# Changing a nanobody at the surface of an anti-sigma factor antagonist

An arginine on a loop was the most distinctive residue at this site, offering both a positive charge and a long side chain to lean against. It belonged to the target, an anti-sigma factor antagonist from Rhodospirillales. All structures and outcomes here were predicted rather than measured, and real binding may differ.

Target sequence: MEKRGIQYRLADDGDHLTVALEGRLDFAAERQFQELLADLVVSRKRRVTFDLSGLSHIDSVGLGLLYIAREDLGKVNIALALLRPRETVLRMLELTETTKIFAITR

Starting nanobody: EVQLVESGGGLVQPGGSLRLSCAASGYTSSIRAMGWYRQAPGKGREFVAAITRSGITDYADSVKGRFTISRDNSKNTVYLQMNSLRAEDTAVYYCAAIVGYYIDPDYWGQGTQVTVSS

This is the structural model for those sequences.
């Protein structure tokens, strides 16, 4: 059963934090994602990776959230990368040329 | 506003352990991160450890592997477990809290003395 919004898990490796996103990154995820982002901004990490392999959907709101995350983390010198976007999420990132903006690993 | 009260400081021999506590009161729902800084005689205040509301931690290189920060969200309290203490850990330890979007702390406690001496 698919839950509304987004779920995430953290893997903390000292200087590097991986955030595994699952579910849908759309309007329903906005509040939870922004709360996560506020924590990341004060986390004192050097690098953050959003693992998108569990993400089933992203729309224009979700793309906006990724851009906000890149900007906010950049202001505090935290490097942001995206990891393993799949299927429709990958196609959305390619179609919107988001792959030219973010460091993405497949 | 937020108030921070530290406890647990004291005198300990090299190699010993102490556990510091910091209790937050007031508008605690706004706290995004809490942590510890220290100031040795004649030196500036330096970062020791921090933990976010979601449990993300960071440590100064000089304390990694020896100090552990944790929090009890139900009590708005953070702890600093300090093991394998050394003379250079001697300092006043300050609890700090971040409520805004900047990494610089917004609130400070009064400090608790930790002295490592034989």
């Amino acid at each position: 059963m698919e839950k509304r919004g987004i779920q995430y898990r953290l893997a903390d490796d000292g200087d590097h934090l991986t955030v595994a996103l699952e579910g849908r990154l759309d309007f329903a995820a906005e509040r939870q994602f922004q709360e996560l982002l506020a924590d990341l901004v004060v986390s004192r990490k050097r690098r953050v990776t959003f693992d998108l392999s569990g993400l089933s959907h992203i729309d224009s709101v979700g793309l906006g959230l990724l851009y906000i995350a890149r900007e906010d983390l950049g202001k505090v010198n935290i490097a942001l990368a995206l990891l393993r976007p799949r299927e429709t999420v990958l196609r959305m990132l390619e179609l919107t040329e988001t792959t030219k903006i973010f460091a993405i690993t497949r | 506003e937020v108030q921070l009260v530290e406890s647990g400081g004291g005198l300990v021999q090299p190699g010993g352990s102490l556990r510091l506590s910091c209790a937050a009161s007031g508008y605690t729902s706004s706290i995004r991160a809490m942590g510890w800084y220290r100031q040795a005689p004649g030196k500036g205040r330096e970062f020791v450890a921090a933990i976010t509301r979601s449990g993300i931690t960071d440590y100064a290189d000089s304390v990694k592997g020896r100090f552990t920060i944790s929090r009890d969200n139900s009590k708005n309290t953070v702890y600093l477990q300090m093991n394998s203490l050394r003379a250079e850990d001697t300092a006043v330890y300050y609890c700090a809290a971040i409520v805004g979007y900047y990494i610089d702390p917004d609130y400070w406690g009064q400090g608790t003395q930790v002295t490592v001496s034989s």

Numbering is sequential along each chain, with no antibody scheme. That arginine, target Arg44, initially formed a salt bridge with Asp58 in the binder's CDR2, one of its three binding loops. On a neighboring helix, target Asp39 met CDR2, while target Val42 touched all three loops.

## Trial 1: Arg53 to Tyr

Changing binder Arg53 to Tyr in CDR2 was computed to be unfavorable. Arginine had formed a salt bridge with target Asp39, which neutral tyrosine could not reproduce. That loss may have mattered, but the variant could not be placed reliably. The starting design remained the parent.

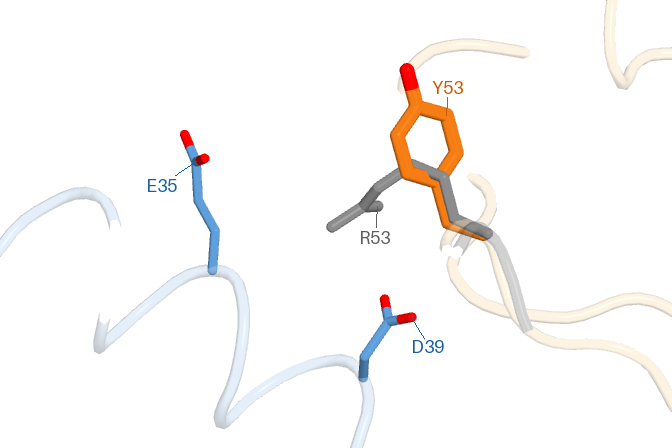
Binder Arg53 (gray) to Tyr (orange), with target Glu35 and Asp39 in blue. In every panel, a dashed line is a polar contact in that particular model; some don't hold up in repeat predictions, and the text doesn't count them.

## Trial 2: Ile103 to Val

In the binder's CDR3, Ile103 to Val was computed to be roughly neutral and was not kept. Isoleucine had rested against target Arg44, whereas the shorter valine met target Val42, perhaps trading one modest contact for another.

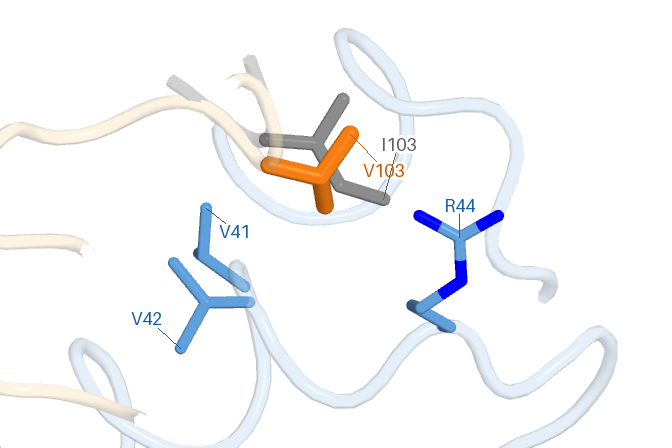
Binder Ile103 to Val beside target Val41, Val42 and Arg44.

## Trial 3: Tyr102 to Asp

Binder Tyr102 to Asp, also in CDR3, was computed to be favorable and entered the parent. Tyrosine had only grazed target Val42, and aspartate stayed marginal to Val42 and Val76. Elsewhere, a potentially repulsive approach between binder Asp58 and target Asp15 disappeared, but the local contacts did not explain the gain.

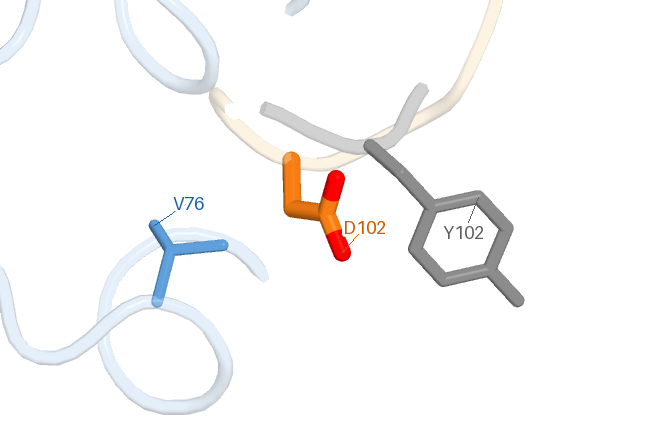
Binder Tyr102 to Asp near target Val76.

## Trial 4: Asp58 to Leu

The computed effect of binder Asp58 to Leu was strongly unfavorable, so the parent stood. Aspartate had lain against target Arg44 and paired with its charge. Leucine is similarly branched but nonpolar, and it gave no dependable pose, suggesting that this part of the target needed a polar partner.

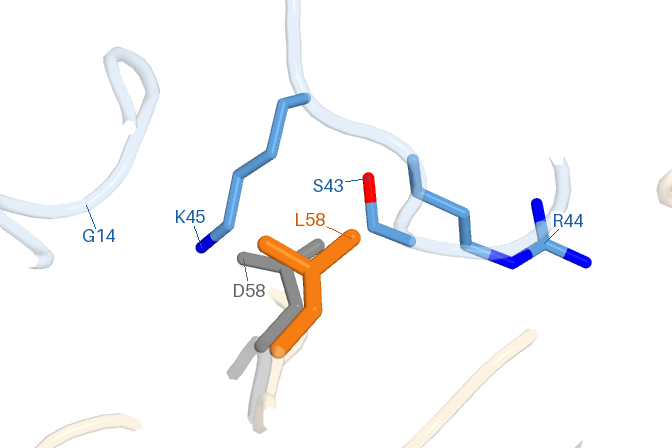
Binder Asp58 to Leu with target Ser43, Arg44 and Lys45.

## Trial 5: Arg53 to Tyr, Ile103 to Ser

Together, binder Arg53 to Tyr and Ile103 to Ser were computed to be favorable, and both were kept. In this parent Arg53 hardly reached target Asp39, while Tyr53 made a backbone hydrogen bond to it. The small Ser103 loosened isoleucine's contacts with target Val42 and Arg44. Unlike in trial 1, Arg53 had no salt bridge to lose, which may explain the contrast, though neither change could be credited separately.

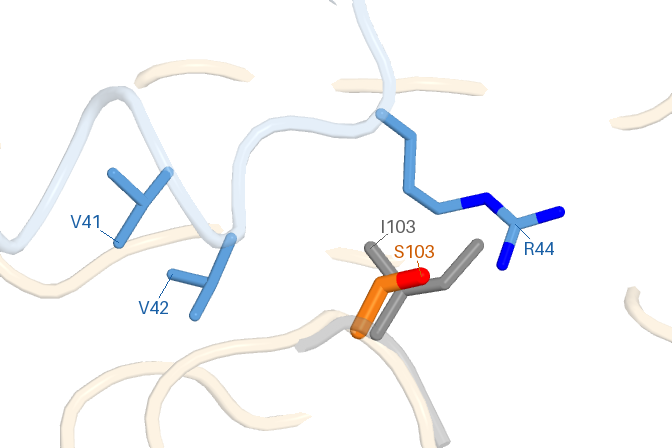
Binder Ile103 to Ser near target Val41, Val42 and Arg44.

## Trial 6: Ser54 to His, Gly100 to Ala, Ser103 to Tyr

Combining binder Ser54 to His, Gly100 to Ala and Ser103 to Tyr was computed to be very unfavorable, and none was retained. In CDR2, His54 preserved serine's hydrogen bonds to target Asp39 and reached Glu35. In CDR3, Ala100 skimmed target Val42 as glycine had, and Tyr103 leaned on target Arg44. The added bulk may have fitted poorly, although the contacts showed no clear cause.

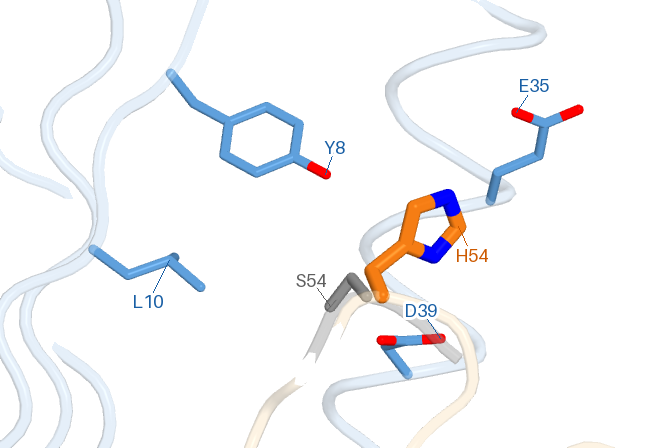
Binder Ser54 to His with target Tyr8, Leu10, Glu35 and Asp39.

## Trial 7: Tyr53 to Leu, Asp102 to Trp, Ser103 to Ala

Binder Tyr53 to Leu, Asp102 to Trp and Ser103 to Ala were computed to be strongly unfavorable as a set and were dropped. Leu53 lost the backbone hydrogen bond to target Asp39, and Ala103 remained peripheral. The large Trp102 settled against target Lys75 and Val76, while binder Tyr101 gained a hydrogen bond to target Asp72. New contacts evidently did not guarantee a better prediction.

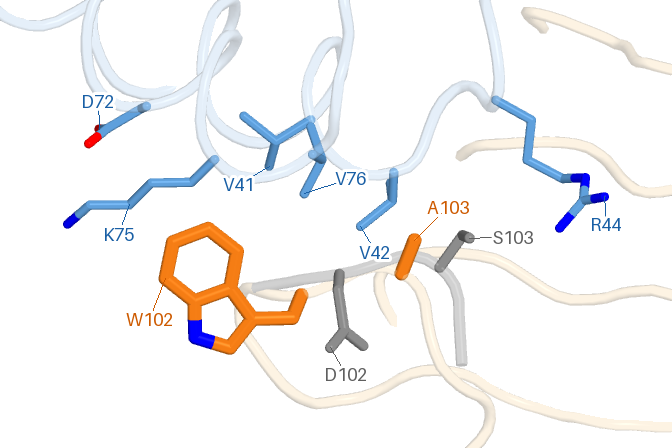
Binder Asp102 to Trp and Ser103 to Ala near target Val42, Asp72, Lys75 and Val76.

## Trial 8: Thr52 to Glu, Asp58 to Glu

Within the binder's CDR2, Thr52 to Glu with Asp58 to Glu was computed to be highly unfavorable. Threonine had fitted against target Asp39, Val42 and Ser43, and aspartate against Arg44. No reliable pose emerged. Glu52 might have been repelled by target Asp39, or the longer Glu58 might have misplaced its charge. The parent was unchanged.

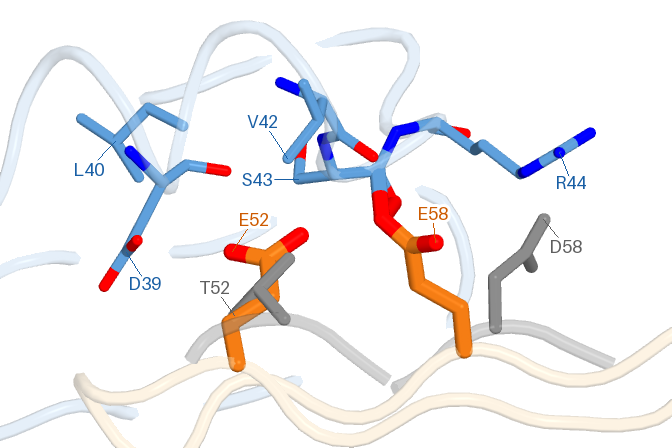
Binder Thr52 to Glu and Asp58 to Glu with target Asp39, Val42, Ser43 and Arg44.

## Trial 9: Arg32 to Lys, Asp58 to Tyr, Asp102 to Glu

For binder Arg32 to Lys, Asp58 to Tyr and Asp102 to Glu, the computed result was strongly unfavorable, and the set was discarded. Arg32, in CDR1, had touched target Val42, but the variant's contacts were uncertain. Positions 32 and 102 kept their charges, making the removal of target Arg44's acidic partner a plausible but unproven cause.

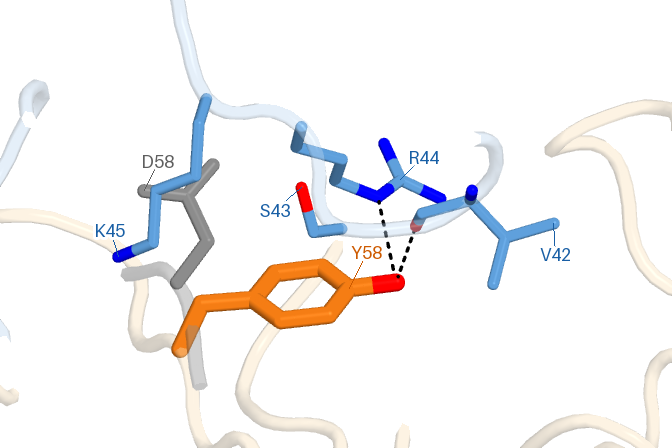
Binder Asp58 to Tyr beside target Val42, Ser43, Arg44 and Lys45.

## Trial 10: Tyr53 to Val, Ser103 to Thr

Pairing binder Tyr53 to Val with Ser103 to Thr was computed to be unfavorable, leaving the parent in place. Val53 kept the backbone hydrogen bond to target Asp39, and threonine, a methyl group larger than serine, sat closer against target Val42 and Arg44. Binder Ser54 lost some contact with Asp39, but nothing clearly accounted for the decline.

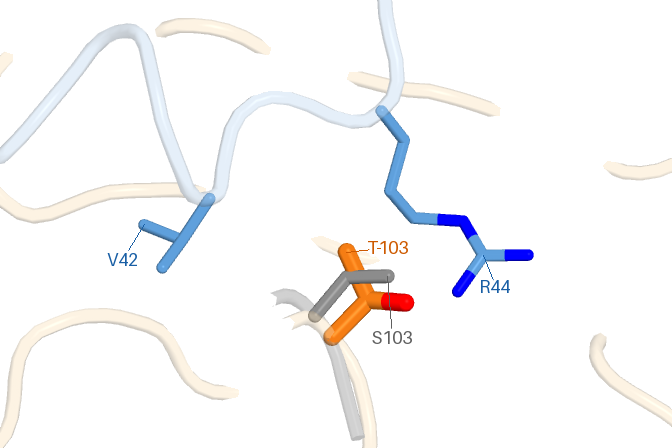
Binder Ser103 to Thr with target Val42 and Arg44.

## Trial 11: Arg32 to Thr, Ala50 to Val, Asp58 to Asn

Binder Arg32 to Thr, Ala50 to Val and Asp58 to Asn were computed to make little difference together and were not adopted. Thr32 still met target Val42, and Val50 in CDR2 made fuller contact with target Arg44. Asn58 lost the salt bridge but hydrogen bonded to target Asp15 and the Arg44 backbone.

In the binder's framework, Tyr37 gained a hydrogen bond to Arg44 and Lys64 a salt bridge to Asp15, although Asp61 also approached that acid. This polar network may have compensated for the missing charge pair.

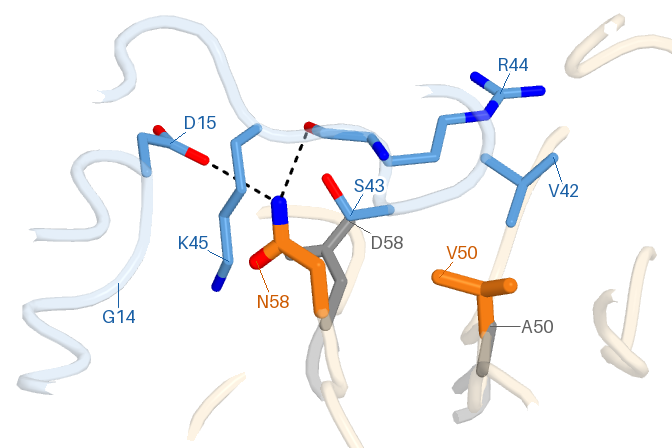
Binder Asp58 to Asn and Ala50 to Val near target Asp15, Val42 and Arg44.

## Trial 12: Tyr53 to Leu, Ile56 to Met

Changing binder Tyr53 to Leu and Ile56 to Met in CDR2 was computed to be very unfavorable, and neither was kept. Isoleucine had nestled against target Ser43 and the strand residues Leu10 and Leu17. Flexible methionine may have suited that greasy patch less well, but there was no trustworthy pose, and Leu53 could also have been responsible.

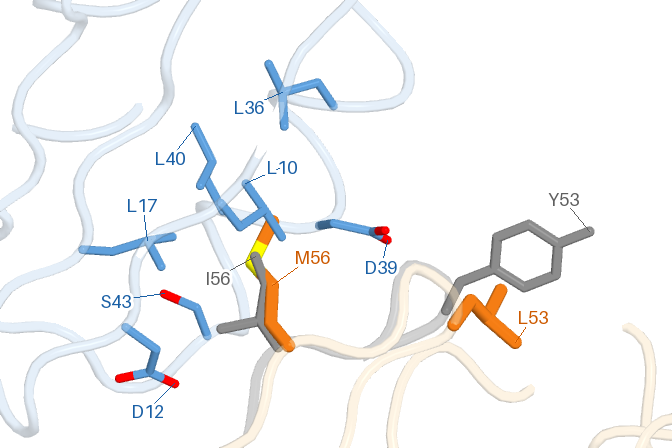
Binder Ile56 to Met and Tyr53 to Leu with target Leu10, Leu17, Asp39 and Ser43.

## Trial 13: Thr52 to Leu

On its own, binder Thr52 to Leu was computed to be strongly unfavorable and was set aside. The variant could not be positioned with confidence. Threonine's place among target Asp39, Val42 and Ser43 probably called for a small side chain, a hydroxyl or both, which would also fit the earlier glutamate result.

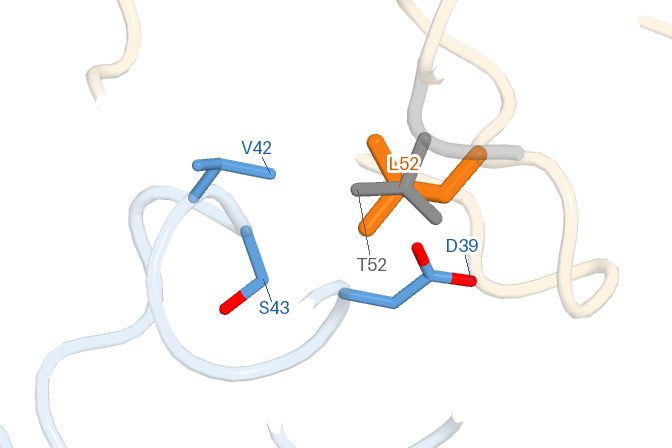
Binder Thr52 to Leu among target Asp39, Val42 and Ser43.

## Trial 14: Ser29 to Gly, Ile98 to Val

Binder Ser29 to Gly plus Ile98 to Val was computed to be favorable, giving a new parent. Position 29 in CDR1 had no lasting target contact before or after. In CDR3, Val98 retained isoleucine's contact with target Val42, and binder Ser103 now joined it, while binder Ser54 sat less snugly on target Asp39. A trimmer residue may have let CDR3 settle, though glycine could have contributed indirectly.

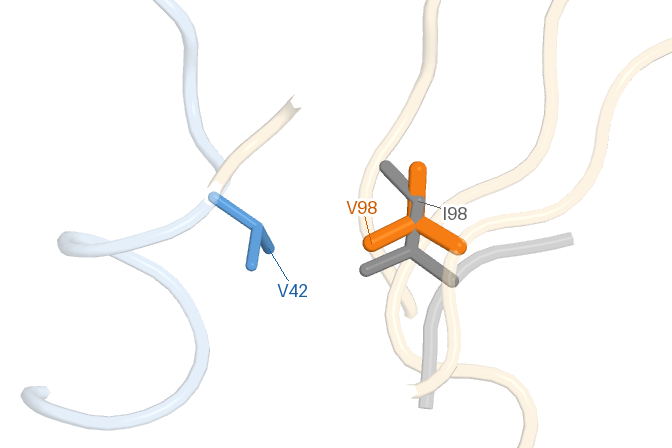
Binder Ile98 to Val beside target Val42.

## Trial 15: Ser103 to Leu

The single binder change Ser103 to Leu was computed to be highly unfavorable, so serine stayed. Serine had contacted target Val42 and Arg44, whereas leucine kept only Val42. Binder Val98 lost its own hold on that valine, and binder Tyr101 met target Ala38. Leucine's shape seemed to disturb the seating of CDR3.

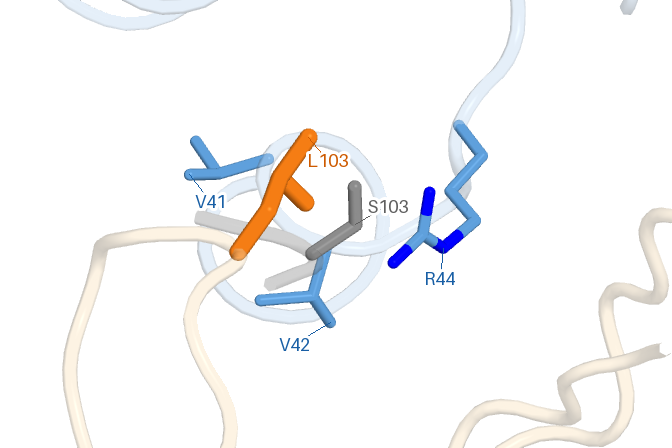
Binder Ser103 to Leu with target Val41, Val42 and Arg44.

## Trial 16: Tyr53 to Ala, Gly100 to Pro

With binder Tyr53 to Ala and Gly100 to Pro, the computed outcome was very unfavorable, and the parent stood. Before and after, these positions only brushed target Asp39 and Val42, respectively, so their contacts offered no explanation. Proline may have restricted a backbone shape that glycine allowed.

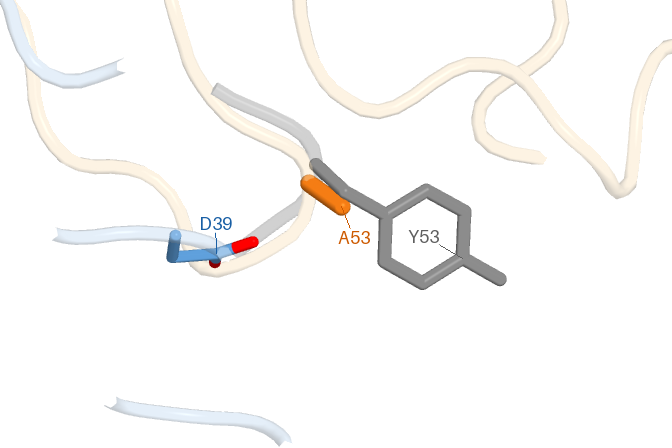
Binder Tyr53 to Ala near target Asp39.

## Trial 17: Arg32 to Ile, Asp58 to Trp, Asp102 to Thr

Binder Arg32 to Ile, Asp58 to Trp and Asp102 to Thr were computed to be strongly unfavorable and went no further. The binder shifted, with Trp58 leaving target Arg44 for Leu17, Val42, Ser43, Lys45 and the Asp39 backbone. Ile32 met target Ala38 instead of Val42, Thr102 stayed peripheral, and binder Thr52 lost target Val42 and Ser43. The bulky indole may have displaced CDR2.

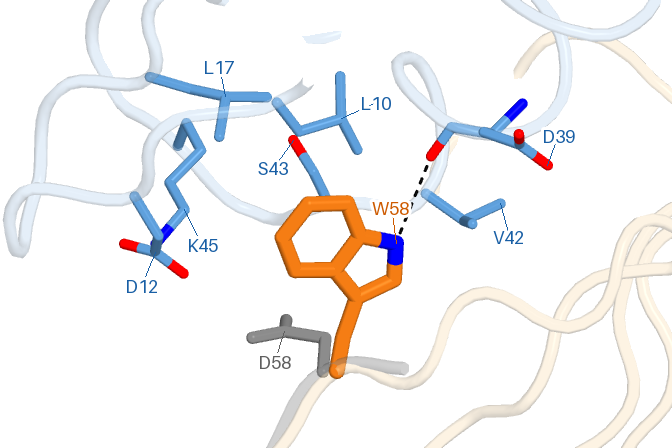
Binder Asp58 to Trp, with the old binder overlaid on the new pose, near target Leu17, Asp39, Val42, Ser43 and Lys45.

## Trial 18: Ser30 to Leu, Ser54 to Ala, Tyr101 to Arg

Jointly, binder Ser30 to Leu, Ser54 to Ala and Tyr101 to Arg were computed to be favorable, and all were carried forward. Position 30 in CDR1 still made no stable contact. Ala54 gave up serine's side-chain hydrogen bond to target Asp39 but kept the backbone one and lay against that residue.

Where tyrosine had made only glancing contacts, Arg101 formed a salt bridge with target Asp72 on a helix. Binder Arg32 gained another with target Asp39. Better charge pairing was a likely contributor, although no change was isolated.

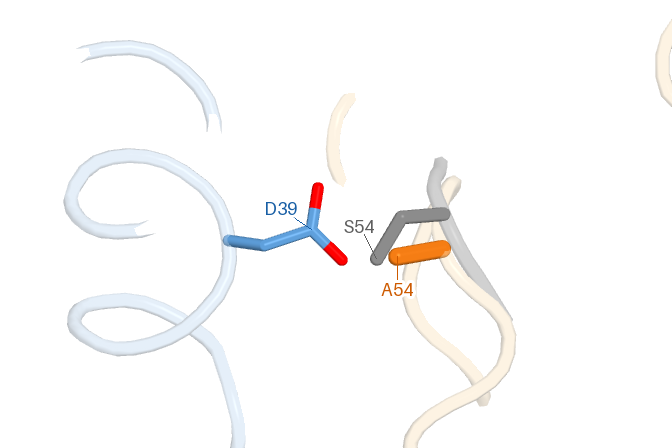
Binder Ser54 to Ala beside target Asp39.

## Trial 19: Arg32 to Ser, Arg101 to Ile

Changing binder Arg32 to Ser and Arg101 to Ile was computed to be unfavorable, so both arginines stayed. Ser32 retained only target Val42, and Ile101 grazed nearby target valines. The salt bridges to target Asp39 and Asp72 vanished, supporting a role for charge pairing without showing which bridge mattered more.

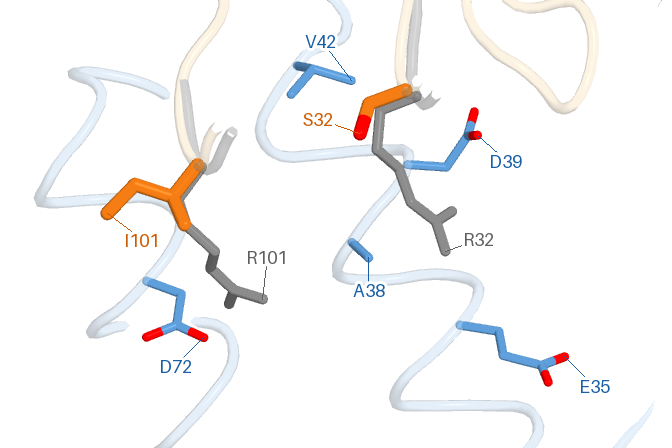
Binder Arg32 to Ser and Arg101 to Ile with target Ala38, Asp39, Val42 and Asp72.

## The resulting nanobody

The best design came from trial 18 and was computed to be far more favorable than the start, with a confidently predicted interface. It carried Ser29 to Gly, Ser30 to Leu, Arg53 to Tyr, Ser54 to Ala, Ile98 to Val, Tyr101 to Arg, Tyr102 to Asp and Ile103 to Ser.

Final sequence: EVQLVESGGGLVQPGGSLRLSCAASGYTGLIRAMGWYRQAPGKGREFVAAITYAGITDYADSVKGRFTISRDNSKNTVYLQMNSLRAEDTAVYYCAAVVGRDSDPDYWGQGTQVTVSS

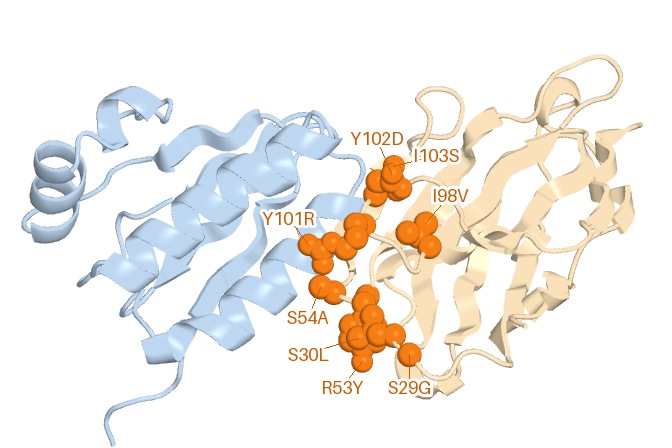
The whole final complex, with the target pale blue, the binder pale orange and side chains that differ from the start as orange spheres.

## What this target wants from a binder

The predictions favored a closely fitted CDR2. Small, polar Thr52 and compact Ala54 met target Asp39, hydrophobic Ile56 covered target Leu10 and Leu17, and Thr57 made a backbone hydrogen bond to target Lys45. Binder Asp58 paired with target Arg44, which also rested against framework Phe47. Asparagine was tolerated at position 58 in one combination, so polarity may have mattered more than charge itself.

Around that core, the predictions favored modest side chains at binder positions 98 and 103 against target Val42, and arginines at 32 and 101 facing target Asp39 and Asp72. The clearest thing to avoid was leucine at binder position 52, 58 or 103, each computed to be strongly unfavorable alone. Aromatics at 58, glutamate at 52 or 58, methionine at 56 and replacements for Gly100 also looked risky, though they were tried only alongside other changes.